# Designing a minibinder against an Acidaminococcus COG1399 protein

A glutamate sits on a helix of the target, about one turn from a pair of leucines, putting a negative charge right beside a hydrophobic patch. Aspartate-rich loops flank the site. The target is ACR, a COG1399 protein from Acidaminococcus, and the binder is a helical miniprotein of 66 residues. All structures and binding effects described here come from prediction; none has been measured.

Target sequence: MIKINVAEIKKQLIGSASYHYELDPEALDLTEDDVSLEGQVVADFTLHNGGELILLDGSLHFSVKGECGRCLKPLVQPLVSTLEERYYPEGTENLPDDAFTYKFDVVDVTDALRESLLLTVPARMLCKPDCKGICPVCGADRNVAPCNCDTRTIDPRLQALEALLEK

Starting binder: SEEEEIEELEELIKELLKKNKSKKGSIESQIRSLMRMGFRSHPEYRSGKGREKLQEKLQEMLEEQQ

The predicted pose of the binder on its target:
């Protein structure tokens, strides 16, 4: 829970304040099932008086642990998420369902940070952009030892049978 | 079954699209908004494979509406 009192920011016409947090995943209500992180999430952001709303802008820096989507090697990928959010007074009409609101001069940034982080994690991570991956026929890492297997015609179950017959 | 999971995902997305009053902005912007709504209503889509399935299907369905 990251709750920030914005009363002083709201008093000033162009009021703003900057914040720095080094957060464990639990502070953002993140579990290993959501995302596996290495180290802390570093949040640097500013809250601005936007008249009727509070503006949030800044960045998140974090590292995601996972596997290459092609060759399955373990990897850690540093990522940066850009924060650009609007907090409306609670009770504001005609807001989108994904809108953020605040009340009692308190902005809770927890959901904004968590959601921005999750939206930045790529669906598939790669150890390198041109990773050739694992051969589905022989299991070779094609980045290390290219093979000449015809992947169009060999069912993996039949590959095991062929190996037995060659002995 | 995988077909049942796809149908459930499609039903979720139809509900999210019905609730999403804003059709403005890029497909990327709309997906961001709809994924947030999905995370809040169905936390199982916060997982790595859940996010992948949700994002992929949203992309497909939004492109079909154009």
């Amino acid at each position: 829970m990251i709750k920030i009192n914005v009363a002083e920011i709201k008093k000033q016409l162009i009021g703003s304040a900057s914040y720095h947090y080094e957060l464990d995943p639990e502070a953002l209500d993140l579990t290993e099932d959501d995302v596996s992180l290495e180290g802390q999430v570093v949040a640097d952001f500013t809250l601005h008086n936007g008249g009727e709303l509070i503006l949030l802008d800044g960045s998140l820096h974090f590292s995601v642990k996972g596997e290459c989507g092609r060759c399955l090697k373990p990897l850690v990928q540093p990522l940066v998420s850009t924060l650009e959010e609007r907090y409306y007074p609670e009770g504001t009409e005609n807001l989108p369902d994904d809108a953020f609101t605040y009340k009692f001069d308190v902005v809770d940034v927890t959901d904004a940070l968590r959601e921005s982080l999750l939206l930045t994690v790529p669906a598939r991570m790669l150890c390198k952009p041109d990773c050739k991956g694992i051969c589905p026929v022989c299991g070779a890492d094609r980045n290390v030892a290219p093979c000449n297997c015809d992947t169009r015609t060999i069912d993996p179950r039949l590959q095991a049978l062929e190996a037995l017959l060659e002995k | 079954s995988e077909e049942e999971e796809i149908e459930e995902l499609e039903e979720l997305i139809k509900e999210l699209l019905k609730k999403n009053k804003s059709k403005k902005g890029s497909i990327e912007s709309q997906i961001r908004s709809l994924m947030r709504m999905g995370f809040r209503s169905h936390p199982e889509y916060r997982s790595g494979k859940g996010r992948e399935k949700l994002q992929e299907k949203l992309q497909e369905m939004l492109e079909e509406q154009q």

That glutamate is the target's E115, and the leucines are L118 and L119. From the binder's second helix, R32 forms a salt bridge with target E85, R36 with E85 and E115, and R40 with E115. Binder M35 rests on L119, and F39 on both leucines. Further along the binder, loop residue R46 and third-helix residue R51 reach the target's D34.

All mutations are in the binder. Each variant is built on and compared with the current lead, the best design so far, which at first is the starting binder.

## R32E, R36G, R40K, R51V

With R32E, R36G, R40K and R51V, the variant comes out far behind in the prediction. It has no reliable bound arrangement, so its new contacts cannot be read. Glutamate at 32 would face the like charge of target E85, while glycine at 36 has no side chain to bridge E85 and E115 and tends to loosen a helix.

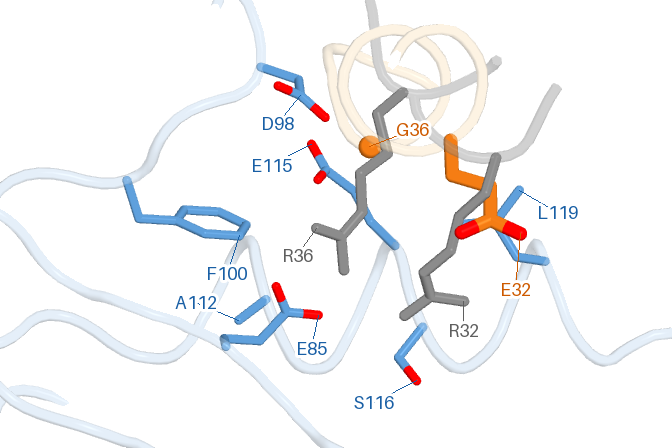
R36G and R32E overlaid on the lead's pose near target E85, E115 and L119, with old side chains gray, new ones orange and target residues blue. Dashes in these pictures mark polar contacts in a single prediction; the text follows the consensus of the predictions, so the two can differ.

## F39A, R46Y, R51Y

The predicted effect of F39A, R46Y and R51Y is strongly negative. The binder shifts to a different pose, where A39 grazes target D98, Y51 grazes D97 and Y46 finds no lasting partner. All three original side chains touched target L118, so the mutations may jointly undo that part of the interface.

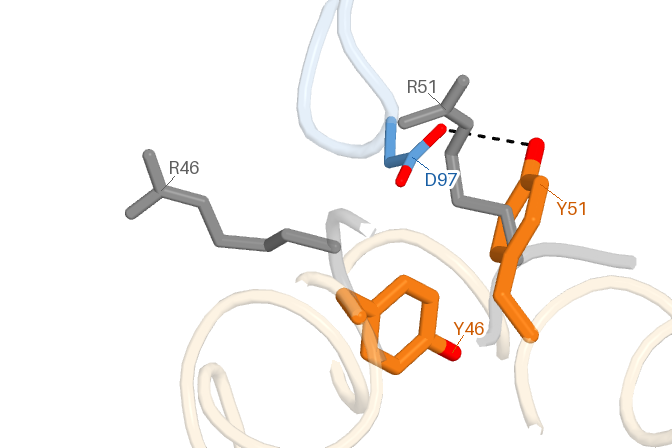
R46Y and R51Y near target D97, with the old binder superposed on the new pose.

## S33M, M35W, R40Q

Combining S33M, M35W and R40Q makes the modelled interaction much weaker, and its geometry becomes uncertain. R40 had paired with target E115 and hydrogen-bonded to the backbone of D97 and D98. Glutamine can donate hydrogen bonds, but it is shorter and uncharged. Tryptophan may also crowd target L119.

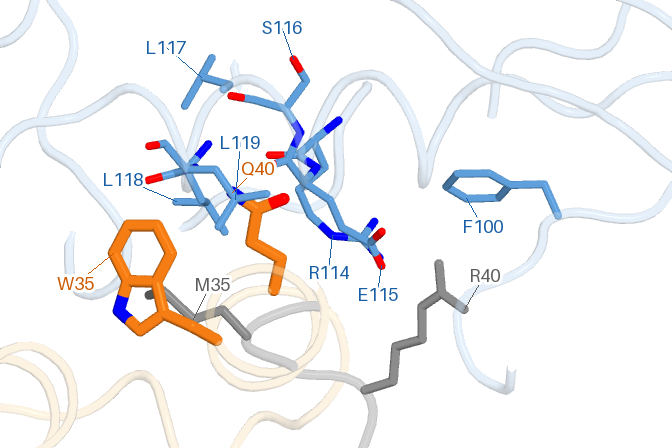
R40Q and M35W placed on the lead's pose beside target F100, E115 and L119.

## K19Y, S33H, R46D

The variant carrying K19Y, S33H and R46D is far inferior by the score, with no dependable placement. K19 only brushed target D97, and S33 hydrogen-bonded to D98. The charge reversal is the likeliest culprit, since it puts aspartate where R46 engaged the target's acidic D29 and D34.

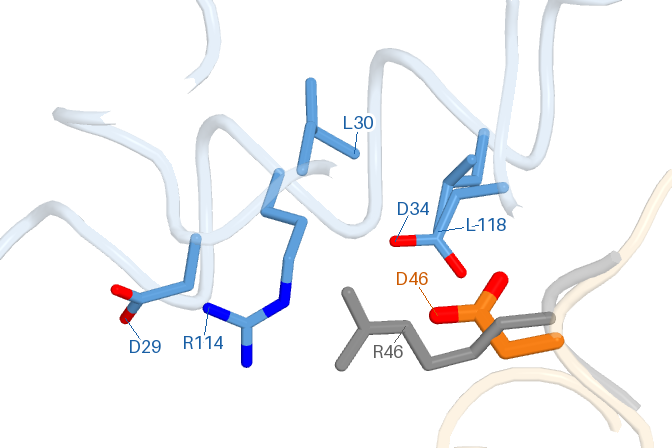
R46D overlaid on the lead's pose near target D29, D34 and R114.

## S33L, R36I, R46M

S33L, R36I and R46M have a large negative predicted effect and leave the pose unresolved. The original residues made polar contacts with target D98, E85, E115 and D34. Hydrophobic replacements would cover those carboxylates without compensating them for lost water, a plausible cost.

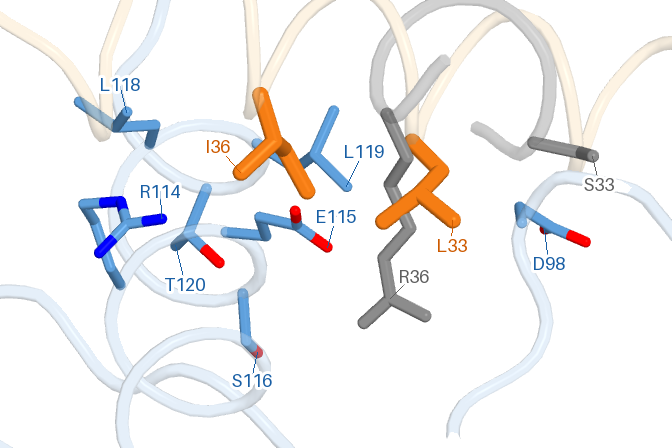
R36I and S33L on the lead's pose, with target D98, E115 and L119.

## R40E, S47G, E52Y

Under R40E, S47G and E52Y, the modelled interaction gets far weaker and no clear complex emerges. S47 had leaned on target D33, and E52 on A123. The more obvious problem is probably at 40, where glutamate would repel target E115 and cannot donate hydrogen bonds to the nearby backbone.

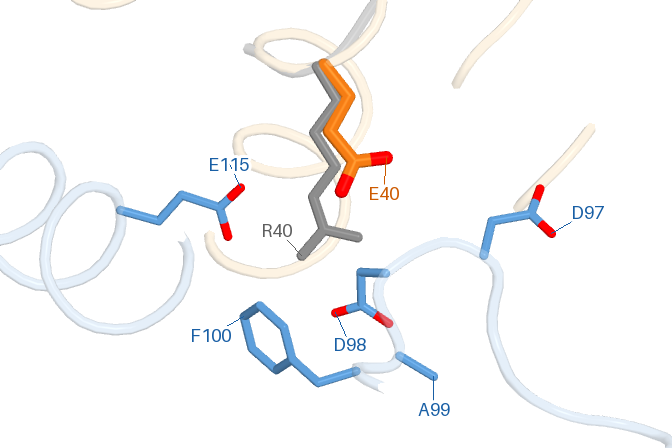
R40E superposed on the lead's pose among target D97, D98, F100 and E115.

## K19A, S33T, R36N

Together, K19A, S33T and R36N fall well behind in the prediction, without a trustworthy pose. Threonine keeps a hydroxyl, but asparagine offers neither arginine's charge nor its reach. R36 also lay against target F100 and L119, so shortening it probably costs packing as well as salt bridges.

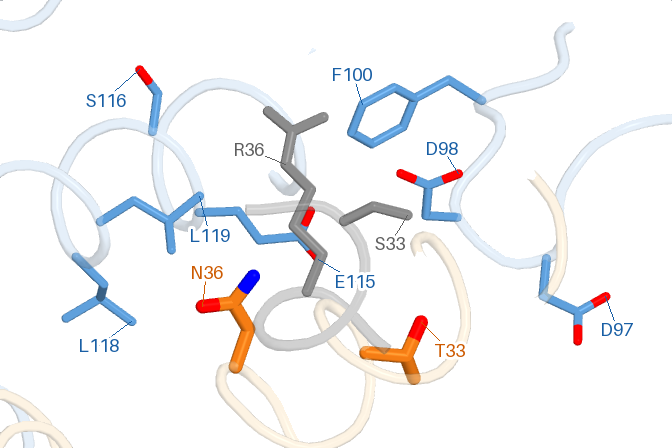
R36N and S33T on the lead's pose near target D98, F100 and E115.

## M35Y, R36N, R40M

By the score, M35Y with R36N and R40M is greatly inferior. The binder's position is unclear. Both arginines that paired with target E115 are gone, and although methionine could mimic R40's packing against F100, it supplies no positive charge.

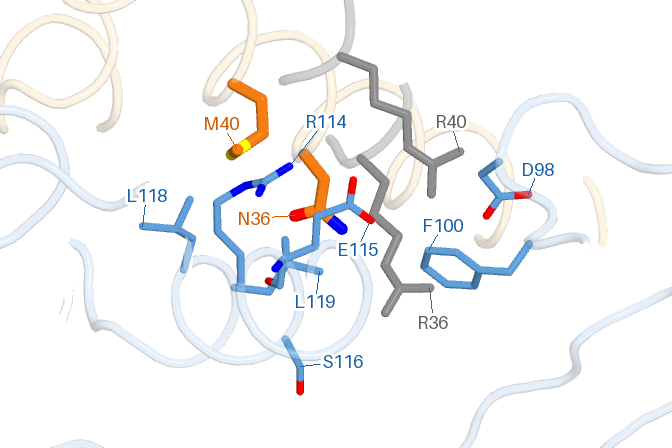
R36N and R40M overlaid on the lead's pose by target F100, E115 and L119.

## R40D, R46Y, G48Q, E52M

For R40D, R46Y, G48Q and E52M, the predicted effect is heavily negative, and no binding mode is well defined. G48 only skimmed target D33 and D34. The larger losses are presumably R40's salt bridge to target E115 and R46's to D34, which neither aspartate nor tyrosine can restore.

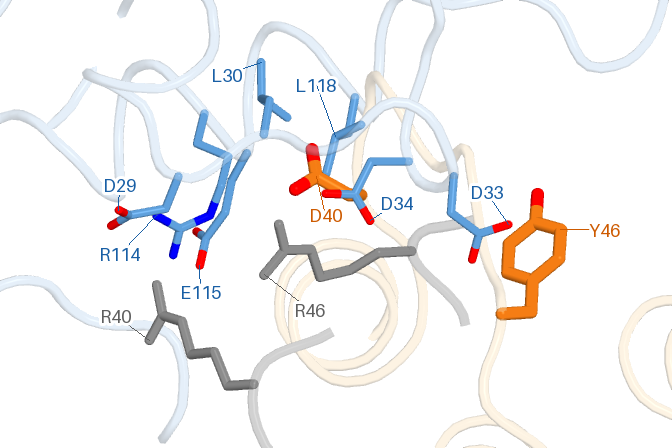
R46Y and R40D on the lead's pose near target D29, D34 and E115.

## R32H, S33N, R36E, E52R

R32H, S33N, R36E and E52R weaken the modelled interaction sharply and leave the docking in doubt. Glutamate at 36 would sit between target E85 and E115, and mostly neutral histidine is a poor salt-bridge partner for E85. The new arginine at 52 is unlikely to compensate, since that position faced the target's nonpolar A123.

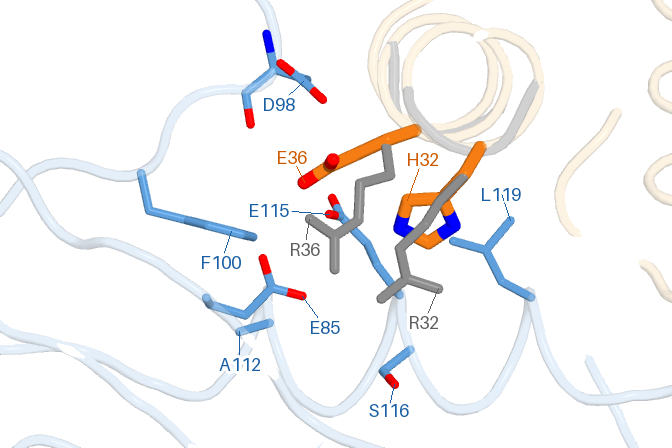
R36E and R32H laid onto the lead's pose beside target E85, E115 and L119.

## R32H, F39Y, R46M, E52R

The set R32H, F39Y, R46M and E52R comes out a long way behind in the prediction. Its pose is unreliable even with R36 and R40 intact, so that pair appears insufficient alone. The variant gives up the arginines that bridged to target E85 and D34 from positions 32 and 46, and adds a hydroxyl near the leucines.

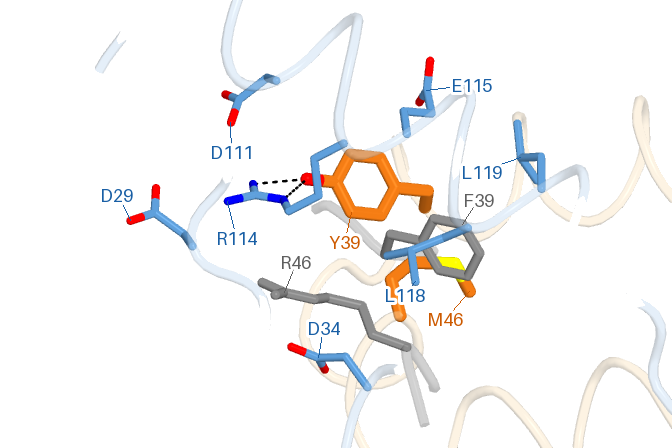
R46M and F39Y with target D29, D34, L118 and L119.

## R36Q, R46K, R51F

With R36Q, R46K and R51F, the design is much inferior by the score and lacks a convincing placement. Lysine keeps the charge at 46, but not arginine's broad hydrogen-bonding head. Glutamine at 36 is neutral, and phenylalanine cannot reproduce R51's hydrogen bond to the backbone of target D34. Any of these could contribute.

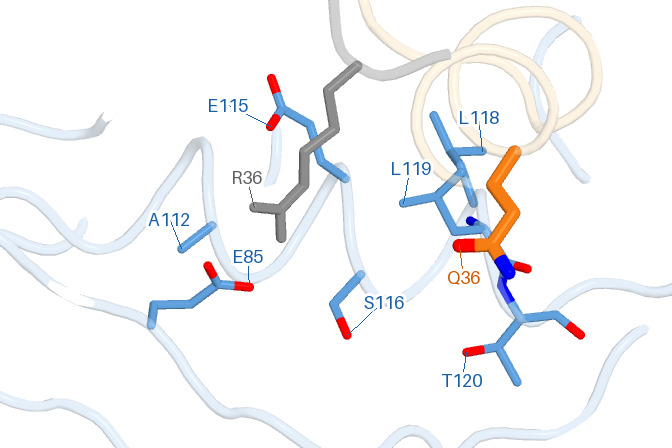
R36Q on the lead's pose near target E85, E115 and L119.

## R36N, M37L, R46P, E52R

The modelled interaction becomes far weaker with R36N, M37L, R46P and E52R, and the complex is poorly defined. Leucine is a mild substitute for M37, which lay against target D97 and D98. Losing the salt bridges of R36 and R46 probably matters more, and proline may reshape the binder's loop.

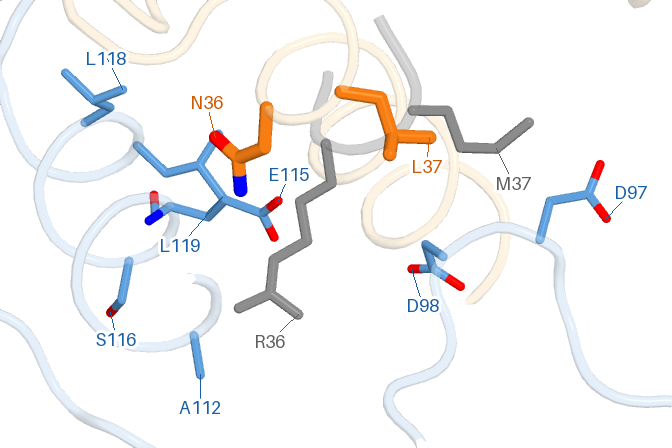
R36N and M37L overlaid on the lead's pose by target D97, D98 and E115.

## M35A, F39E, R46I

M35A, F39E and R46I bring a large negative predicted effect, with no settled pose. M35 and F39 had covered target L119. Alanine would leave a gap there, while glutamate brings charge to the leucines, close to target E115. Isoleucine also forfeits R46's pairing with target D34.

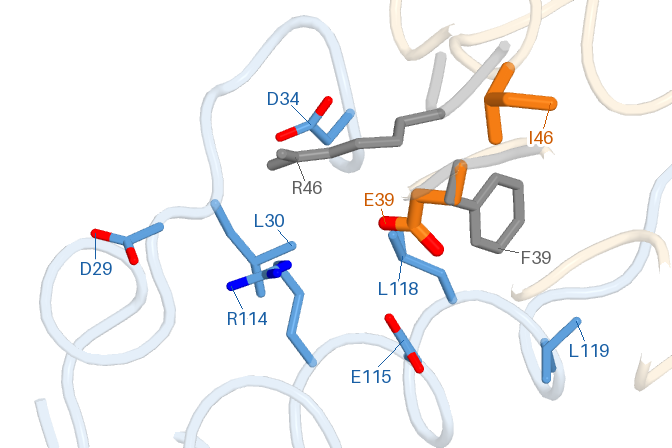
R46I and F39E on the lead's pose near target D34, E115, L118 and L119.

## N20M, S22D, F39M, E52F

With N20M, S22D, F39M and E52F, the variant comes out ahead in the prediction and becomes the current lead. E52 touched only target A123, whereas F52 spreads across V121, P122 and A123, a nonpolar stretch that should suit an aromatic ring. M39 keeps the contact with target L119 but not L118.

Positions 20 and 22 previously had no lasting contacts. Now M20 brushes target D97, and D22 makes a backbone hydrogen bond to it. Binder R51 gains a hydrogen bond to the backbone of L118 while leaving V121, and M37 leaves D98. The gain cannot be assigned to one mutation, and all four carry forward.

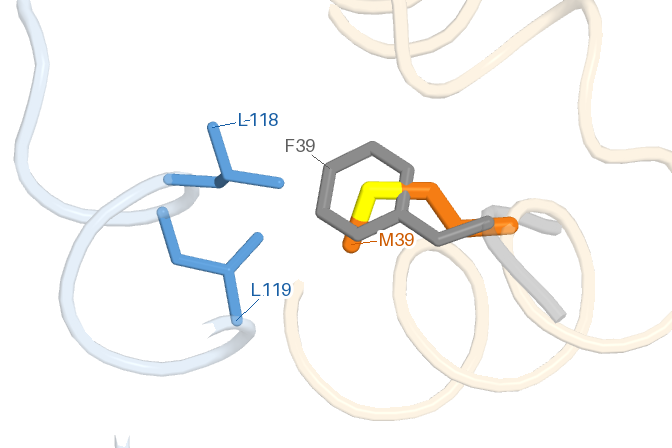
F39M beside target L118 and L119.

## E10K, G48E, L58I

E10K, G48E and L58I leave the design about level by the score, so the current lead stays. Positions 10 and 58 have no persistent target contact before or after. Position 48 hydrogen-bonds to target D33 backbone to backbone, which glutamate does as glycine did. Binder S47 loses its contact with D33, at no evident net cost.

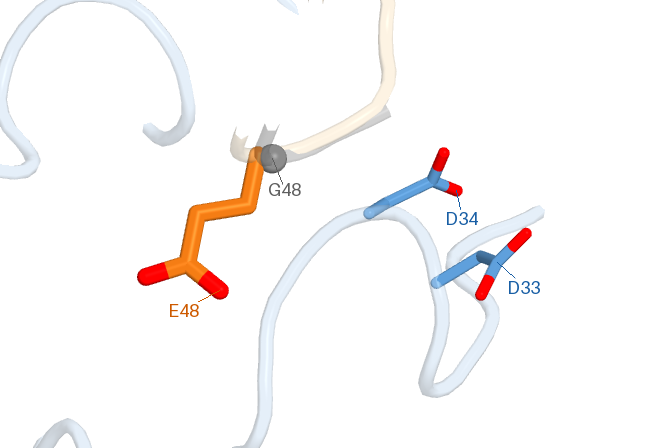
G48E next to target D33 and D34.

## S33T, R36E, R40Q, R51Q

The predicted effect of S33T, R36E, R40Q and R51Q is severely negative, and the pose becomes uncertain. In the current lead, R36 pairs with target E85, D98 and E115, so glutamate there would be surrounded by like charges. The glutamines probably also fall short of the target backbone that R40 reached at D98 and A99, and R51 at D34 and L118.

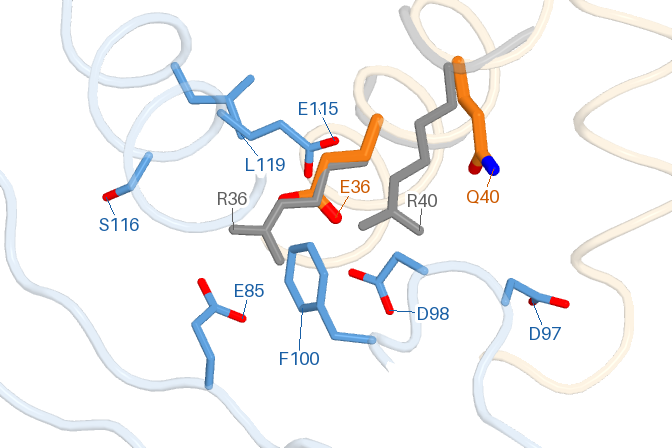
R36E and R40Q on the lead's pose among target E85, D98, F100 and E115.

## R32K, R46H, F52A

R32K, R46H and F52A make the modelled interaction weaker, and the current lead is kept. Despite its charge, K32 loses the salt bridge to target E85 and only grazes L119. H46 hydrogen-bonds to target R114, removing a like-charge encounter, but gives up D29 and D34. A52 just skims target A123. The new hydrogen bond apparently does not repay these losses.

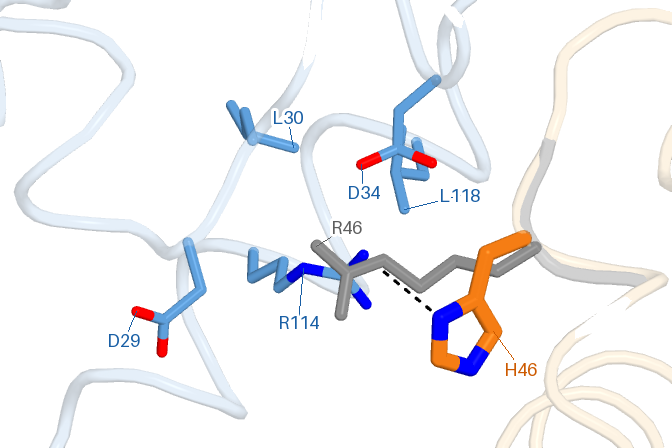
R46H near target D29, D34 and R114.

## I31V, S33K, G48E

The variant with I31V, S33K and G48E is superior by the score and becomes the current lead. Where S33 hydrogen-bonded to target D98, K33 lies along D97 and D98 and forms a salt bridge with D97. Position 31 still has no lasting target contact, and E48 keeps the backbone bond to D33.

Elsewhere, binder K21 gains a hydrogen bond to the backbone of target L95 and R46 a salt bridge to D29, while R36 loses its packing against E115 and M37 against D97. A positive charge beside an acidic loop makes S33K the likeliest contributor, though it is never tested alone.

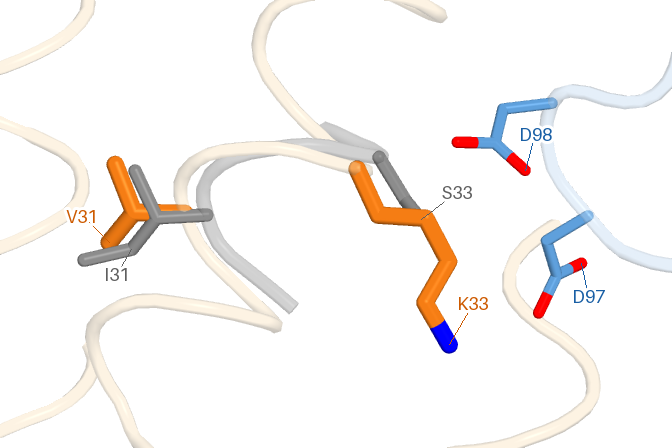
S33K and I31V with target D97 and D98.

## What the target asks of a binder

The best design is this last lead, with N20M, S22D, I31V, S33K, F39M, G48E and E52F. It comes out ahead of the start in the prediction, and its interface is modelled with confidence.

Final binder: SEEEEIEELEELIKELLKKMKDKKGSIESQVRKLMRMGMRSHPEYRSEKGRFKLQEKLQEMLEEQQ

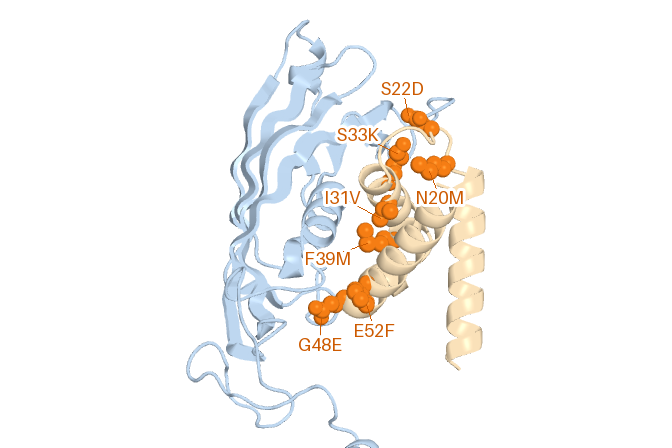
The final complex, with the target pale blue, the binder pale orange and side chains that differ from the start as orange spheres.

The predictions favor long, positively charged side chains facing the target's acids. Binder R36 pairs with E85, D98 and E115, R40 with E115, R46 with D29 and D34, and K33 with D97. R40, R46 and R51 also hydrogen-bond to the target's backbone. Every variant that replaces R32, R36, R40, R46 or R51 falls behind, although always alongside other mutations, so their individual importance is inferred.

On the nonpolar surfaces, the predictions favor hydrophobic cover: methionines at binder 35 and 39 against target L119, joined by the stem of R32, and phenylalanine at 52 against A123. Binder positions 22 and 48 contribute through their backbones, which may explain why they tolerate acidic side chains.

The predictions argue against aiming acidic side chains at the target's carboxylates or leucines, trading the arginines for shorter or neutral residues, and shrinking the hydrophobic contacts to alanine. Even lysine should not be assumed to stand in for arginine here.